# Antibody Fv variants against a mosquito glutathione transferase

Target, glutathione transferase from Culicidae: MIYLVDKYGKDDSLYPRDPQRRAVINQRLFFDMGTLYQRFADYYYPQMFEGAAENPDAYTKIGDALGFLECFLEGQTFVAGGDSLSLADLSLLASLTTFEVAGYDISEFKNVSAWYGRIQKIAPGADLNKSWAEAARPLFDKVKKQQ

Starting Fv, with heavy (HC) and light (LC) chains each numbered sequentially: VH: QVQLQQSGPGLVKPSGTLSLTCAVSGASYRHLVDYSWVRQSPGRGLEWIGGILFGRRTFYSPSLKSRVTMSVDQPKNQFSLHLTSVTAADTAVYYCARGDFLGVYWGQGTLVTVSS VL: DIQLTQSPSSLSVSVGDRVTITCRASQATSNGVAWYQQKPGKAPKLLLYATSSLQSGVPSRFSGSGSGTDFTLTISSLQPEDFATYYCQHFGFEGFFGGGTKVEIK

Predicted structure:
Amino acid sequence: MIYLVDKYGKDDSLYPRDPQRRAVINQRLFFDMGTLYQRFADYYYPQMFEGAAENPDAYTKIGDALGFLECFLEGQTFVAGGDSLSLADLSLLASLTTFEVAGYDISEFKNVSAWYGRIQKIAPGADLNKSWAEAARPLFDKVKKQQ
Amino acid sequence: QVQLQQSGPGLVKPSGTLSLTCAVSGASYRHLVDYSWVRQSPGRGLEWIGGILFGRRTFYSPSLKSRVTMSVDQPKNQFSLHLTSVTAADTAVYYCARGDFLGVYWGQGTLVTVSS
Amino acid sequence: DIQLTQSPSSLSVSVGDRVTITCRASQATSNGVAWYQQKPGKAPKLLLYATSSLQSGVPSRFSGSGSGTDFTLTISSLQPEDFATYYCQHFGFEGFFGGGTKVEIK
Repeated sequence: MIYLVDKYGKDDSLYPRDPQRRAVINQRLFFDMGTLYQRFADYYYPQMFEGAAENPDAYTKIGDALGFLECFLEGQTFVAGGDSLSLADLSLLASLTTFEVAGYDISEFKNVSAWYGRIQKIAPGADLNKSWAEAARPLFDKVKKQQ
Repeated sequence: QVQLQQSGPGLVKPSGTLSLTCAVSGASYRHLVDYSWVRQSPGRGLEWIGGILFGRRTFYSPSLKSRVTMSVDQPKNQFSLHLTSVTAADTAVYYCARGDFLGVYWGQGTLVTVSS
Repeated sequence: DIQLTQSPSSLSVSVGDRVTITCRASQATSNGVAWYQQKPGKAPKLLLYATSSLQSGVPSRFSGSGSGTDFTLTISSLQPEDFATYYCQHFGFEGFFGGGTKVEIK
């Protein structure tokens, strides 16, 4: 990702040099890894890889995390604000693509749904990202059948 | 630009442990990437050793599973391979690879020779 | 485990030829395969993923097709830079490789 930012001058738009812009982008990246995707993994991975029973409390926490993302997107085109795509959008696009393949319904989160539709159309590598996530569909389909 | 730089000894004694490290440089997001190790014996094809799926789950080739471990050191942006109880059959060029949705990035390759 | 069998193991071809390489999986896979090009002394380069999707920056003369157990890489008109060894890889969490196909000038 940052390879595009550093090599061609235009790459600065994904990870701008301004420290305040980077602080917001970094916060969104940490939110993705440590809260949003972590809660998704806490629910799905025990079922996929360990044969565990469903944990409804873990499922509820995913929705809470999407609620935080909904707030970040209030009045914003891009998840870290500003006028252009950033690394935060790319990271969260990868997470949401995996949510979609897993069958998690995001439709109640209107800002998230609208953002997801926009970013899929403009993000570099969106097709490869979708293909990587689709490779895991058989594992998620197994979880759906067990529920 | 994301670049992968391999390090580790190129000579390992039989019954010893092969240990390689792959350092990732360039700024990048660090989850939902696939890390993998692949080897290629002289004059032979590519052999998948193992990978880290979704950045969180490790899978190993069944033929190597009993002797291999892989790990990620997130603070250092590095991932590593350890293969124990090596024999001459483990002599190969070892590659690290990192996949994200922009493509697959490979290390430069490290020839590891198992010899007394 | 999914085992991948490539054929042929080698080809002797001329610039401009149409090249077809096959990859057969030991069991059906909905994930399909990726295709890589490798030149001597170099790491592999991704050409196609998910059976038929062309990686960014790869010329359109490369194409892929197939489903179930049978997958094909086609080079529509071989160029001098296409002499290399080609590998299929299972496009999934277990990334097993085929045995390779060496494409040589002759």

All structures described here, and every gain, loss or neutral result, are computed estimates rather than measurements.

Variant 1. HC L32R, in CDR-H1, was predicted to impair binding relative to the starting design. The leucine had rested against target Y37, A94 and S95. With arginine the complex could not be modelled reliably, so there were no new contacts to inspect. A long, charged side chain probably suited this uncharged helical surface poorly.

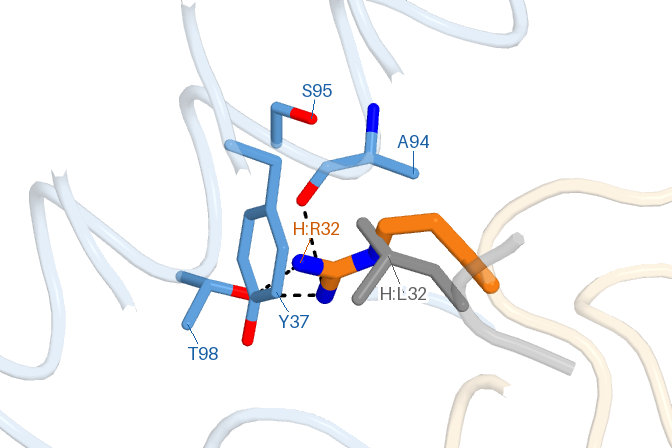
HC L32R beside target Y37, A94, S95 and T98, with the old side chain in gray, the new one in orange and target residues in blue. The close-ups each come from a single predicted structure, whose polar contacts are dashed; the text follows the consensus of the predictions, so the two can differ.

Variant 2. The framework substitution LC Y49F had a negative predicted effect. The tyrosine had lain against target D127, L128 and S131 and formed a hydrogen bond to the L128 backbone. Phenylalanine retained the ring but gave no dependable binding geometry, suggesting that the hydroxyl helped to position the LC on this helix.

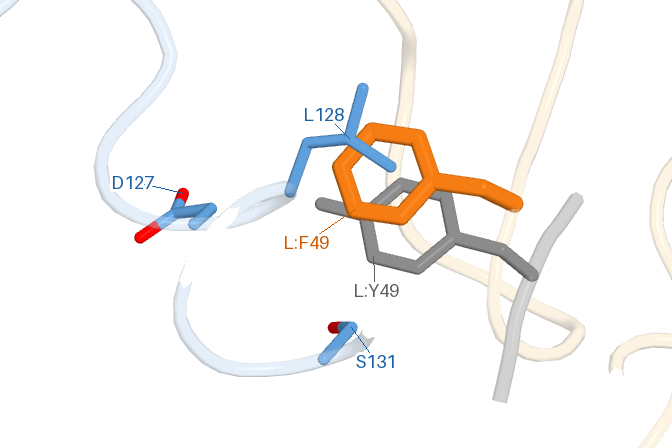
LC Y49F with target D127, L128 and S131.

Variant 3. For LC F91Y, in CDR-L3, the predicted effect was negative. The phenylalanine had contacted target S131 and W132. Tyrosine stayed on W132 and hydrogen-bonded to S131, while HC F54 gained a backbone hydrogen bond to target Y45 and HC L32 lost target S95. The added bonds may not have repaid the cost of removing water from the hydroxyl.

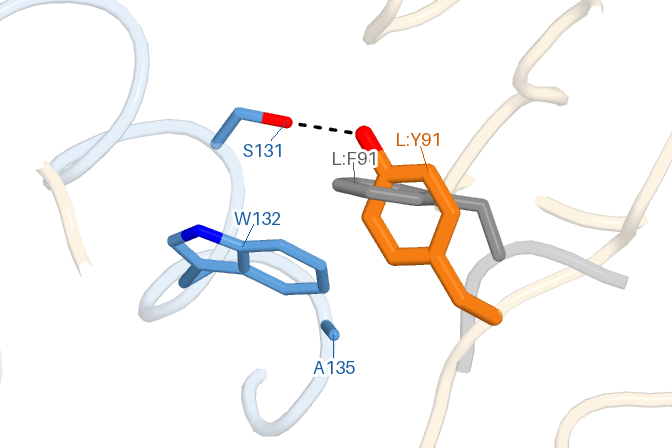
LC F91Y near target S131, W132 and A135.

Variant 4. LC Y49Q was predicted to impair binding severely. It removed the ring that had covered target D127, L128 and S131, and no reliable complex emerged. Although glutamine can form hydrogen bonds, it is flexible and lacks a broad aromatic face. Together with variant 2, this suggested that both the ring and the hydroxyl of tyrosine mattered.

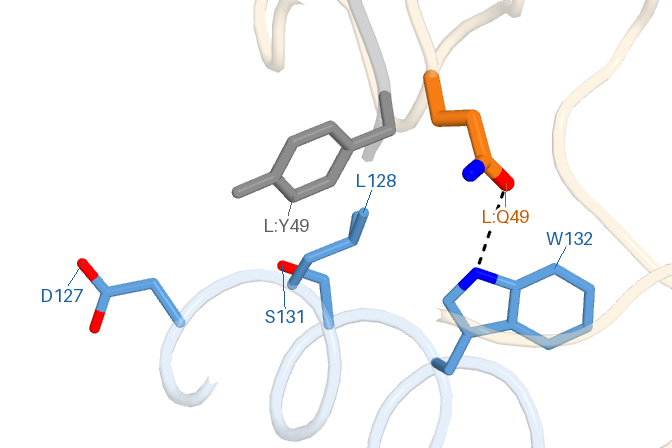
LC Y49Q with target D127, L128, S131 and W132.

Variant 5. LC G92M, in CDR-L3, had a strongly negative predicted effect. The glycine had made no consistent contact with the target, and methionine left the placement of the Fv uncertain. Lost contacts could not explain this. A bulky side chain may have distorted the loop between LC F91 and F93, both of which touched the target.

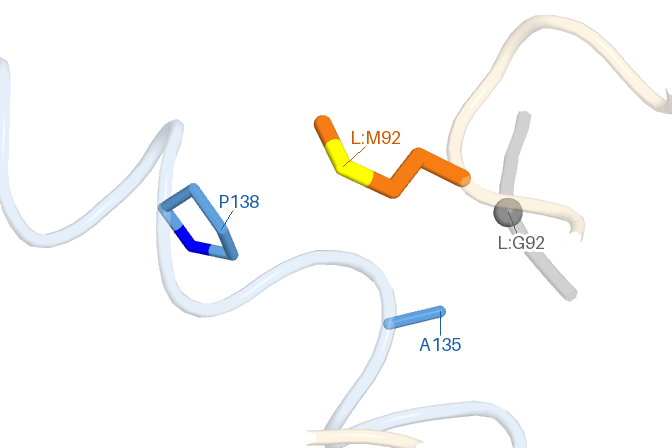
LC G92M near target A135 and P138.

Variant 6. LC G92N was predicted to impair binding. Unlike glycine, asparagine grazed target A135 and P138, but LC F91 lost its contact with target S131, and HC L32 lost target S95. With both a polar and a nonpolar replacement disfavored, the small size or backbone freedom of glycine seemed to be what this position needed.

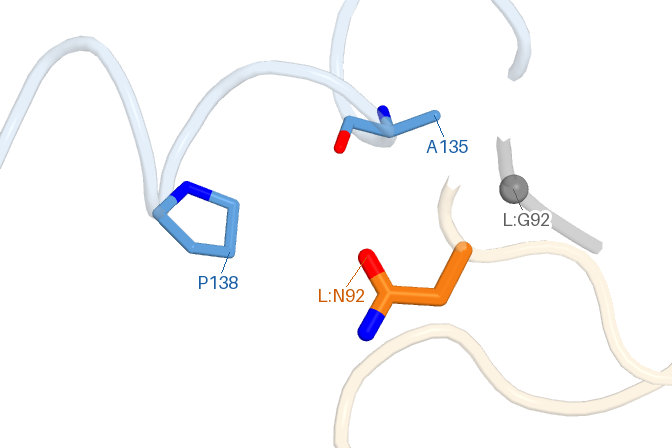
LC G92N near target A135 and P138.

Variant 7. The predicted effect of HC Y29D, in CDR-H1, was negative, and the starting design remained the best design so far. The tyrosine had leaned on target S91, whereas aspartate found no lasting partner. The shorter, charged side chain probably gave up that packing with nothing to compensate.

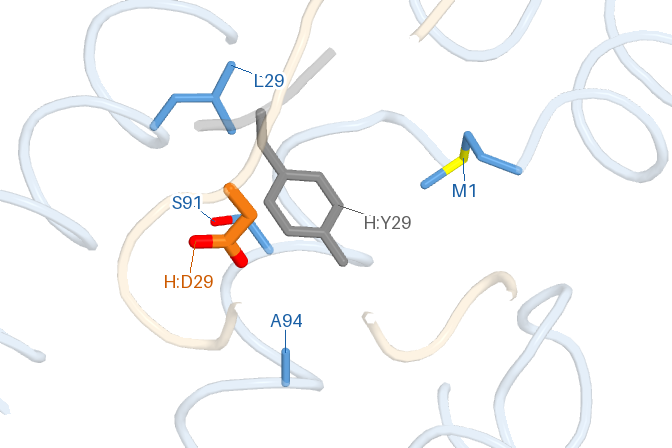
HC Y29D with target M1, L29, S91 and A94.

Variant 8. HC D34L, in CDR-H1, was predicted to improve binding and was carried forward. Aspartate had only brushed target W132, but leucine packed against it, and the Fv shifted on the target. HC L32 left target Y37 and A94 for W132, the HC R30 backbone gained hydrogen bonds to target Y37 and Y45, and HC H31 lost its bond to target D32. A nonpolar side chain was probably a better neighbor for the indole ring than a carboxylate, which is costly to shield from water.

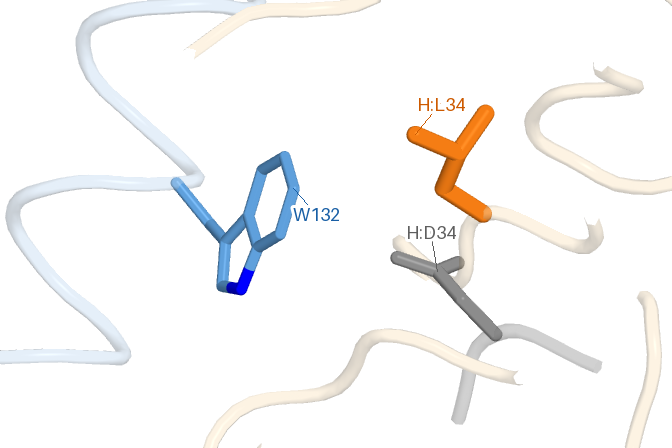
HC D34L beside target W132.

Variant 9. LC S53K, in CDR-L2, had an essentially neutral predicted effect against the best design so far and was not kept. Serine had made no regular contact, while lysine hydrogen-bonded to target S131. HC R30 also bonded to the backbone of target M33, and HC H31 exchanged its packing against M33 for a bond to target D32. These polar contacts may have offered little more than the bonds to water they replaced.

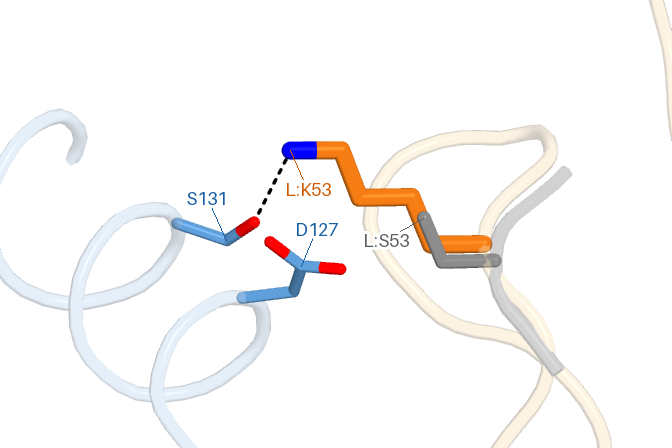
LC S53K with target D127 and S131.

Variant 10. HC R30H, in CDR-H1, was predicted to impair binding. Arginine had lain against target Y45, with its backbone bonded to target Y37 and Y45. Histidine kept the bond to Y37 and settled against target M33 and Y37, losing Y45. Neighboring HC H31 gave up those same two packing partners, moving onto target A94 and bonding to target D32 and the S91 backbone. The rearrangement apparently did not make up for the lost hold on Y45.

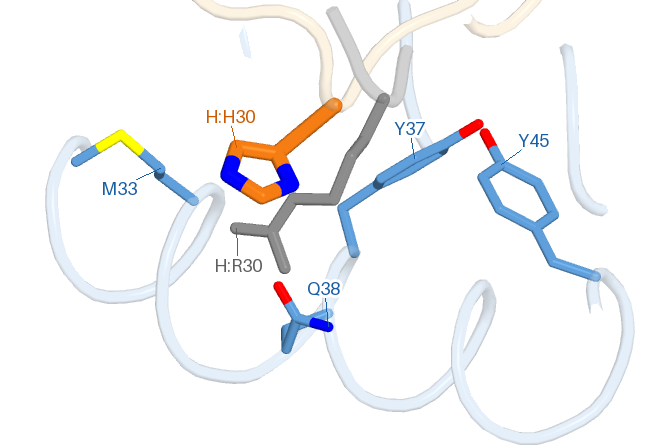
HC R30H among target M33, Y37, Q38 and Y45.

Variant 11. With HC R57L, in CDR-H2, the predicted effect was positive, and the substitution joined HC D34L in the best design so far. Arginine had contacted target F49, whereas leucine met target L139. A backbone hydrogen bond to target W132 was gained by HC L32 and lost by HC D100, and HC H31 parted from target M33. Pairing two leucines plausibly buried nonpolar surface without bringing a charge into this hydrophobic patch.

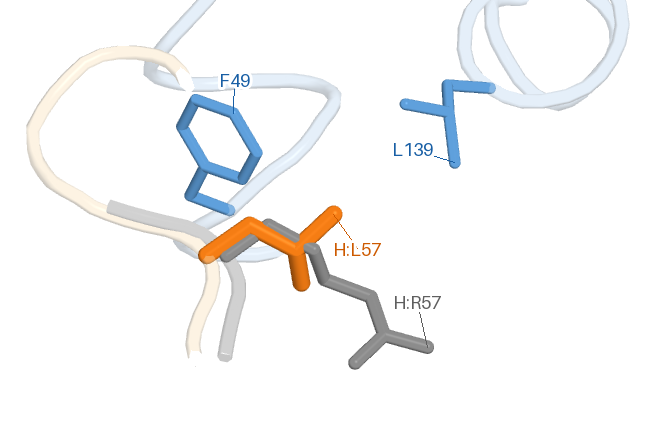
HC R57L with target F49 and L139.

Variant 12. HC S28F and R30Y in CDR-H1, combined with HC G99H in CDR-H3, were predicted to improve binding, and all three were carried forward. HC F28 lightly touched target M1, where serine had lacked a stable contact. HC Y30 lay against target A94 and W132, giving up arginine's interactions with target Y37, Q38 and Y45 and its salt bridge to target D42. HC H99 packed against W132, which glycine had only skimmed. Elsewhere, HC Y29 reached target M33, and HC H31 gained target A94 and switched its hydrogen bond from target S95 to T98. HC V2 lost target Y3, and HC F54 lost target F140. Fuller enclosure of W132 was a plausible reason for the gain, but no single substitution could be credited.

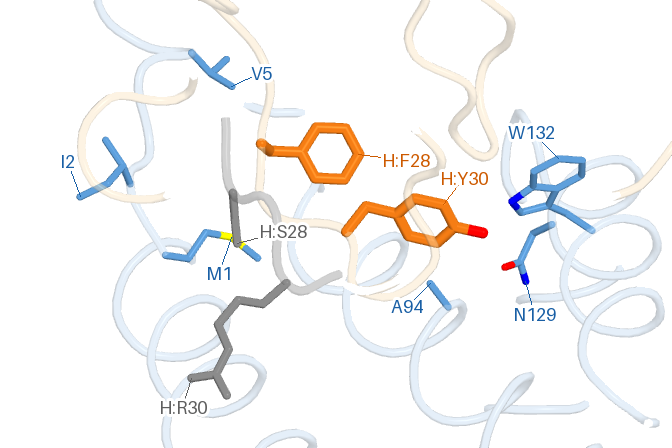
HC R30Y and S28F with target M1, A94, N129 and W132, the previous binder superimposed on the new pose.

Variant 13. LC S53K, made this time in the variant 12 design, was predicted to leave binding about unchanged and was not retained. Lysine again supplied a hydrogen bond to target S131 that serine had lacked. HC L102 gained target L4, while HC F101 lost target G125. In both backgrounds, the cost of immobilizing a flexible lysine may have offset its bond.

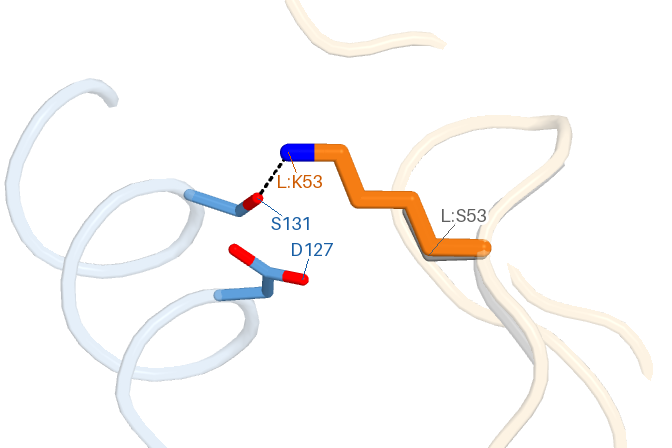
LC S53K beside target D127 and S131.

Variant 14. The predicted effect of HC H31L, in CDR-H1, was strongly negative. Histidine had fitted against target Y37, A94 and T98 and hydrogen-bonded to T98, whereas leucine retained only Y37. HC L32 also lost target A136, although HC R56 picked up target Y45. The site seemed to need a flat, polar ring that could both pack and bond, which hydrophobic bulk did not replace.

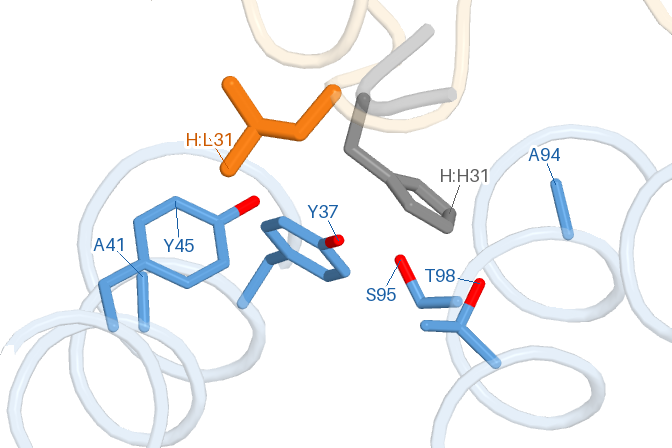
HC H31L among target Y37, Y45, A94, S95 and T98.

Variant 15. HC L32V was predicted to impair binding greatly. Leucine had spanned target W132, A133 and A136, with its backbone bonded to W132. Valine contacted target T98 instead. The losses extended along CDR-H1, as HC Y29 left target M33 and HC Y30 left target A94 and W132. The shorter, beta-branched residue probably could not seat the loop in the same way. Taken with variant 1, this pointed to a need for leucine's shape as well as its nonpolar character.

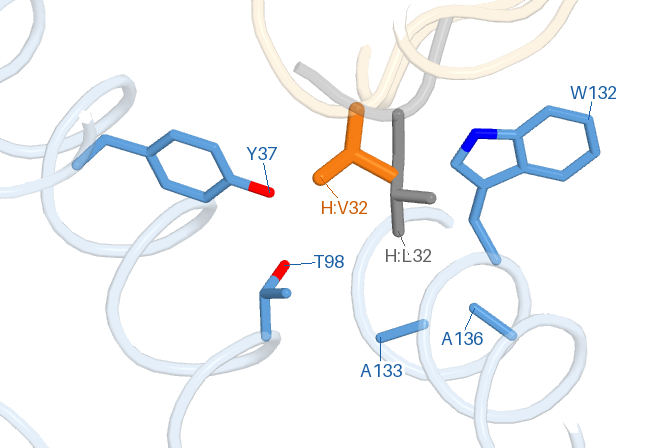
HC L32V with target Y37, T98, W132, A133 and A136.

Variant 16. HC Y30H had a negative predicted effect. Tyrosine had bridged target A94 and W132, while histidine rested on target M33. HC Y29 lost its own contact with M33, and HC H31 lost both its packing and its hydrogen bond with target T98. The smaller, more polar ring seemed unable to fill the tyrosine's place, unsettling its neighbors.

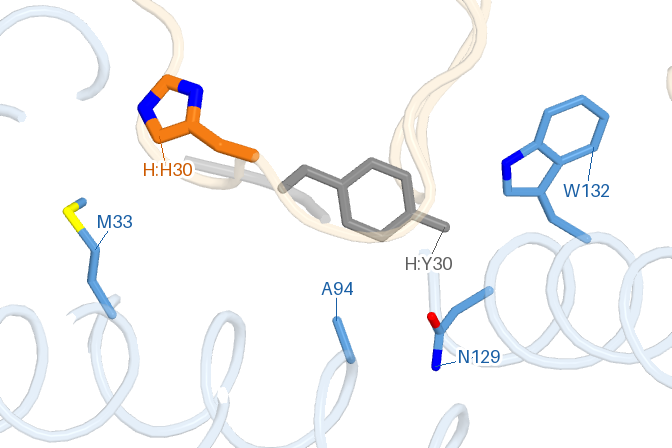
HC Y30H near target M33, A94, N129 and W132.

Variant 17. HC Y30F was predicted to impair binding. Phenylalanine made only glancing contact with target A94 and no longer lay against target W132. HC H31 moved from target T98 to S95 and HC L32 lost its backbone bond to W132, though HC F28 gained target L29. The tyrosine hydroxyl may have helped orient the ring, but it had shown no hydrogen bond to the target, so the contacts did not fully explain its value.

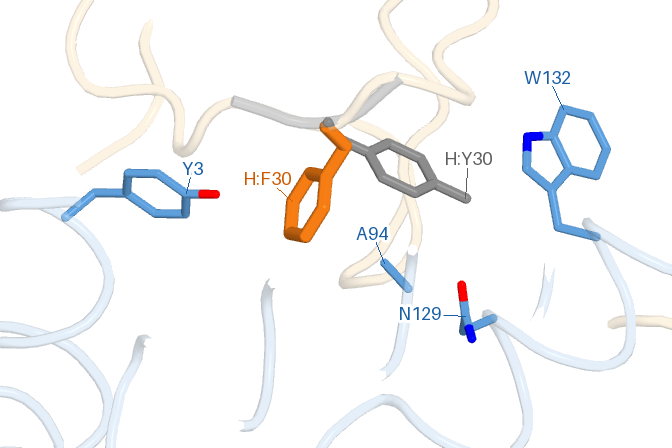
HC Y30F near target Y3, A94, N129 and W132.

The best design overall was variant 12, carrying HC S28F, R30Y, D34L, R57L and G99H with an unchanged LC. Its predicted binding was far better than that of the starting design, and its interface was modelled with confidence.

Final Fv: VH: QVQLQQSGPGLVKPSGTLSLTCAVSGAFYYHLVLYSWVRQSPGRGLEWIGGILFGRLTFYSPSLKSRVTMSVDQPKNQFSLHLTSVTAADTAVYYCARHDFLGVYWGQGTLVTVSS VL: DIQLTQSPSSLSVSVGDRVTITCRASQATSNGVAWYQQKPGKAPKLLLYATSSLQSGVPSRFSGSGSGTDFTLTISSLQPEDFATYYCQHFGFEGFFGGGTKVEIK

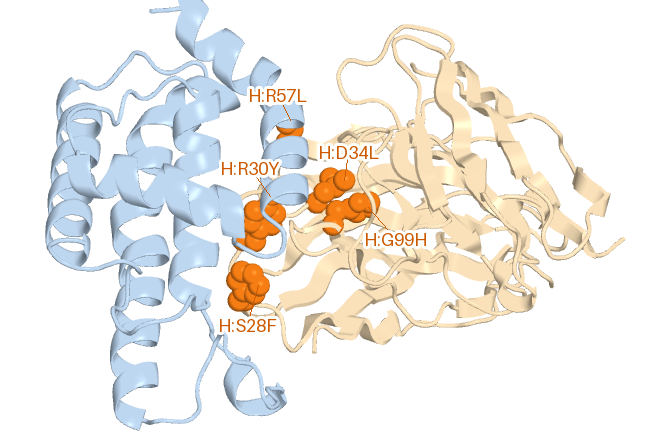
The whole final complex, with the target in pale blue, the binder in pale orange and side chains that differ from the start as orange spheres.

Against this target, the predictions favored surrounding target W132 with nonpolar and aromatic side chains, supplied by HC Y30, L32, L34 and H99 and by LC F91 and F93. In CDR-H1 they preferred tyrosine at HC 30 against target A94 and W132, histidine at HC 31 bonding to target T98, and leucine at HC 32 and 34. They also favored leucine at HC 57, beside target F49 and L139, and tyrosine at LC 49, whose ring and hydroxyl engaged the helix around target L128. HC F54 covered target Y45 and F49, and HC F101 covered target L90, A94, G125 and N129, although neither position was varied.

The predictions disfavored aspartate at HC 29 or 34, arginine at HC 32 or 57, and the larger residues tried in place of LC G92. Even conservative substitutions, namely HC Y30F, HC L32V, LC Y49F and LC F91Y, were predicted to impair binding. Extra hydrogen bonds to target S131 brought no predicted benefit, and added hydrophobicity was favored beside target W132 and L139 but not where it displaced the polar contact with target T98.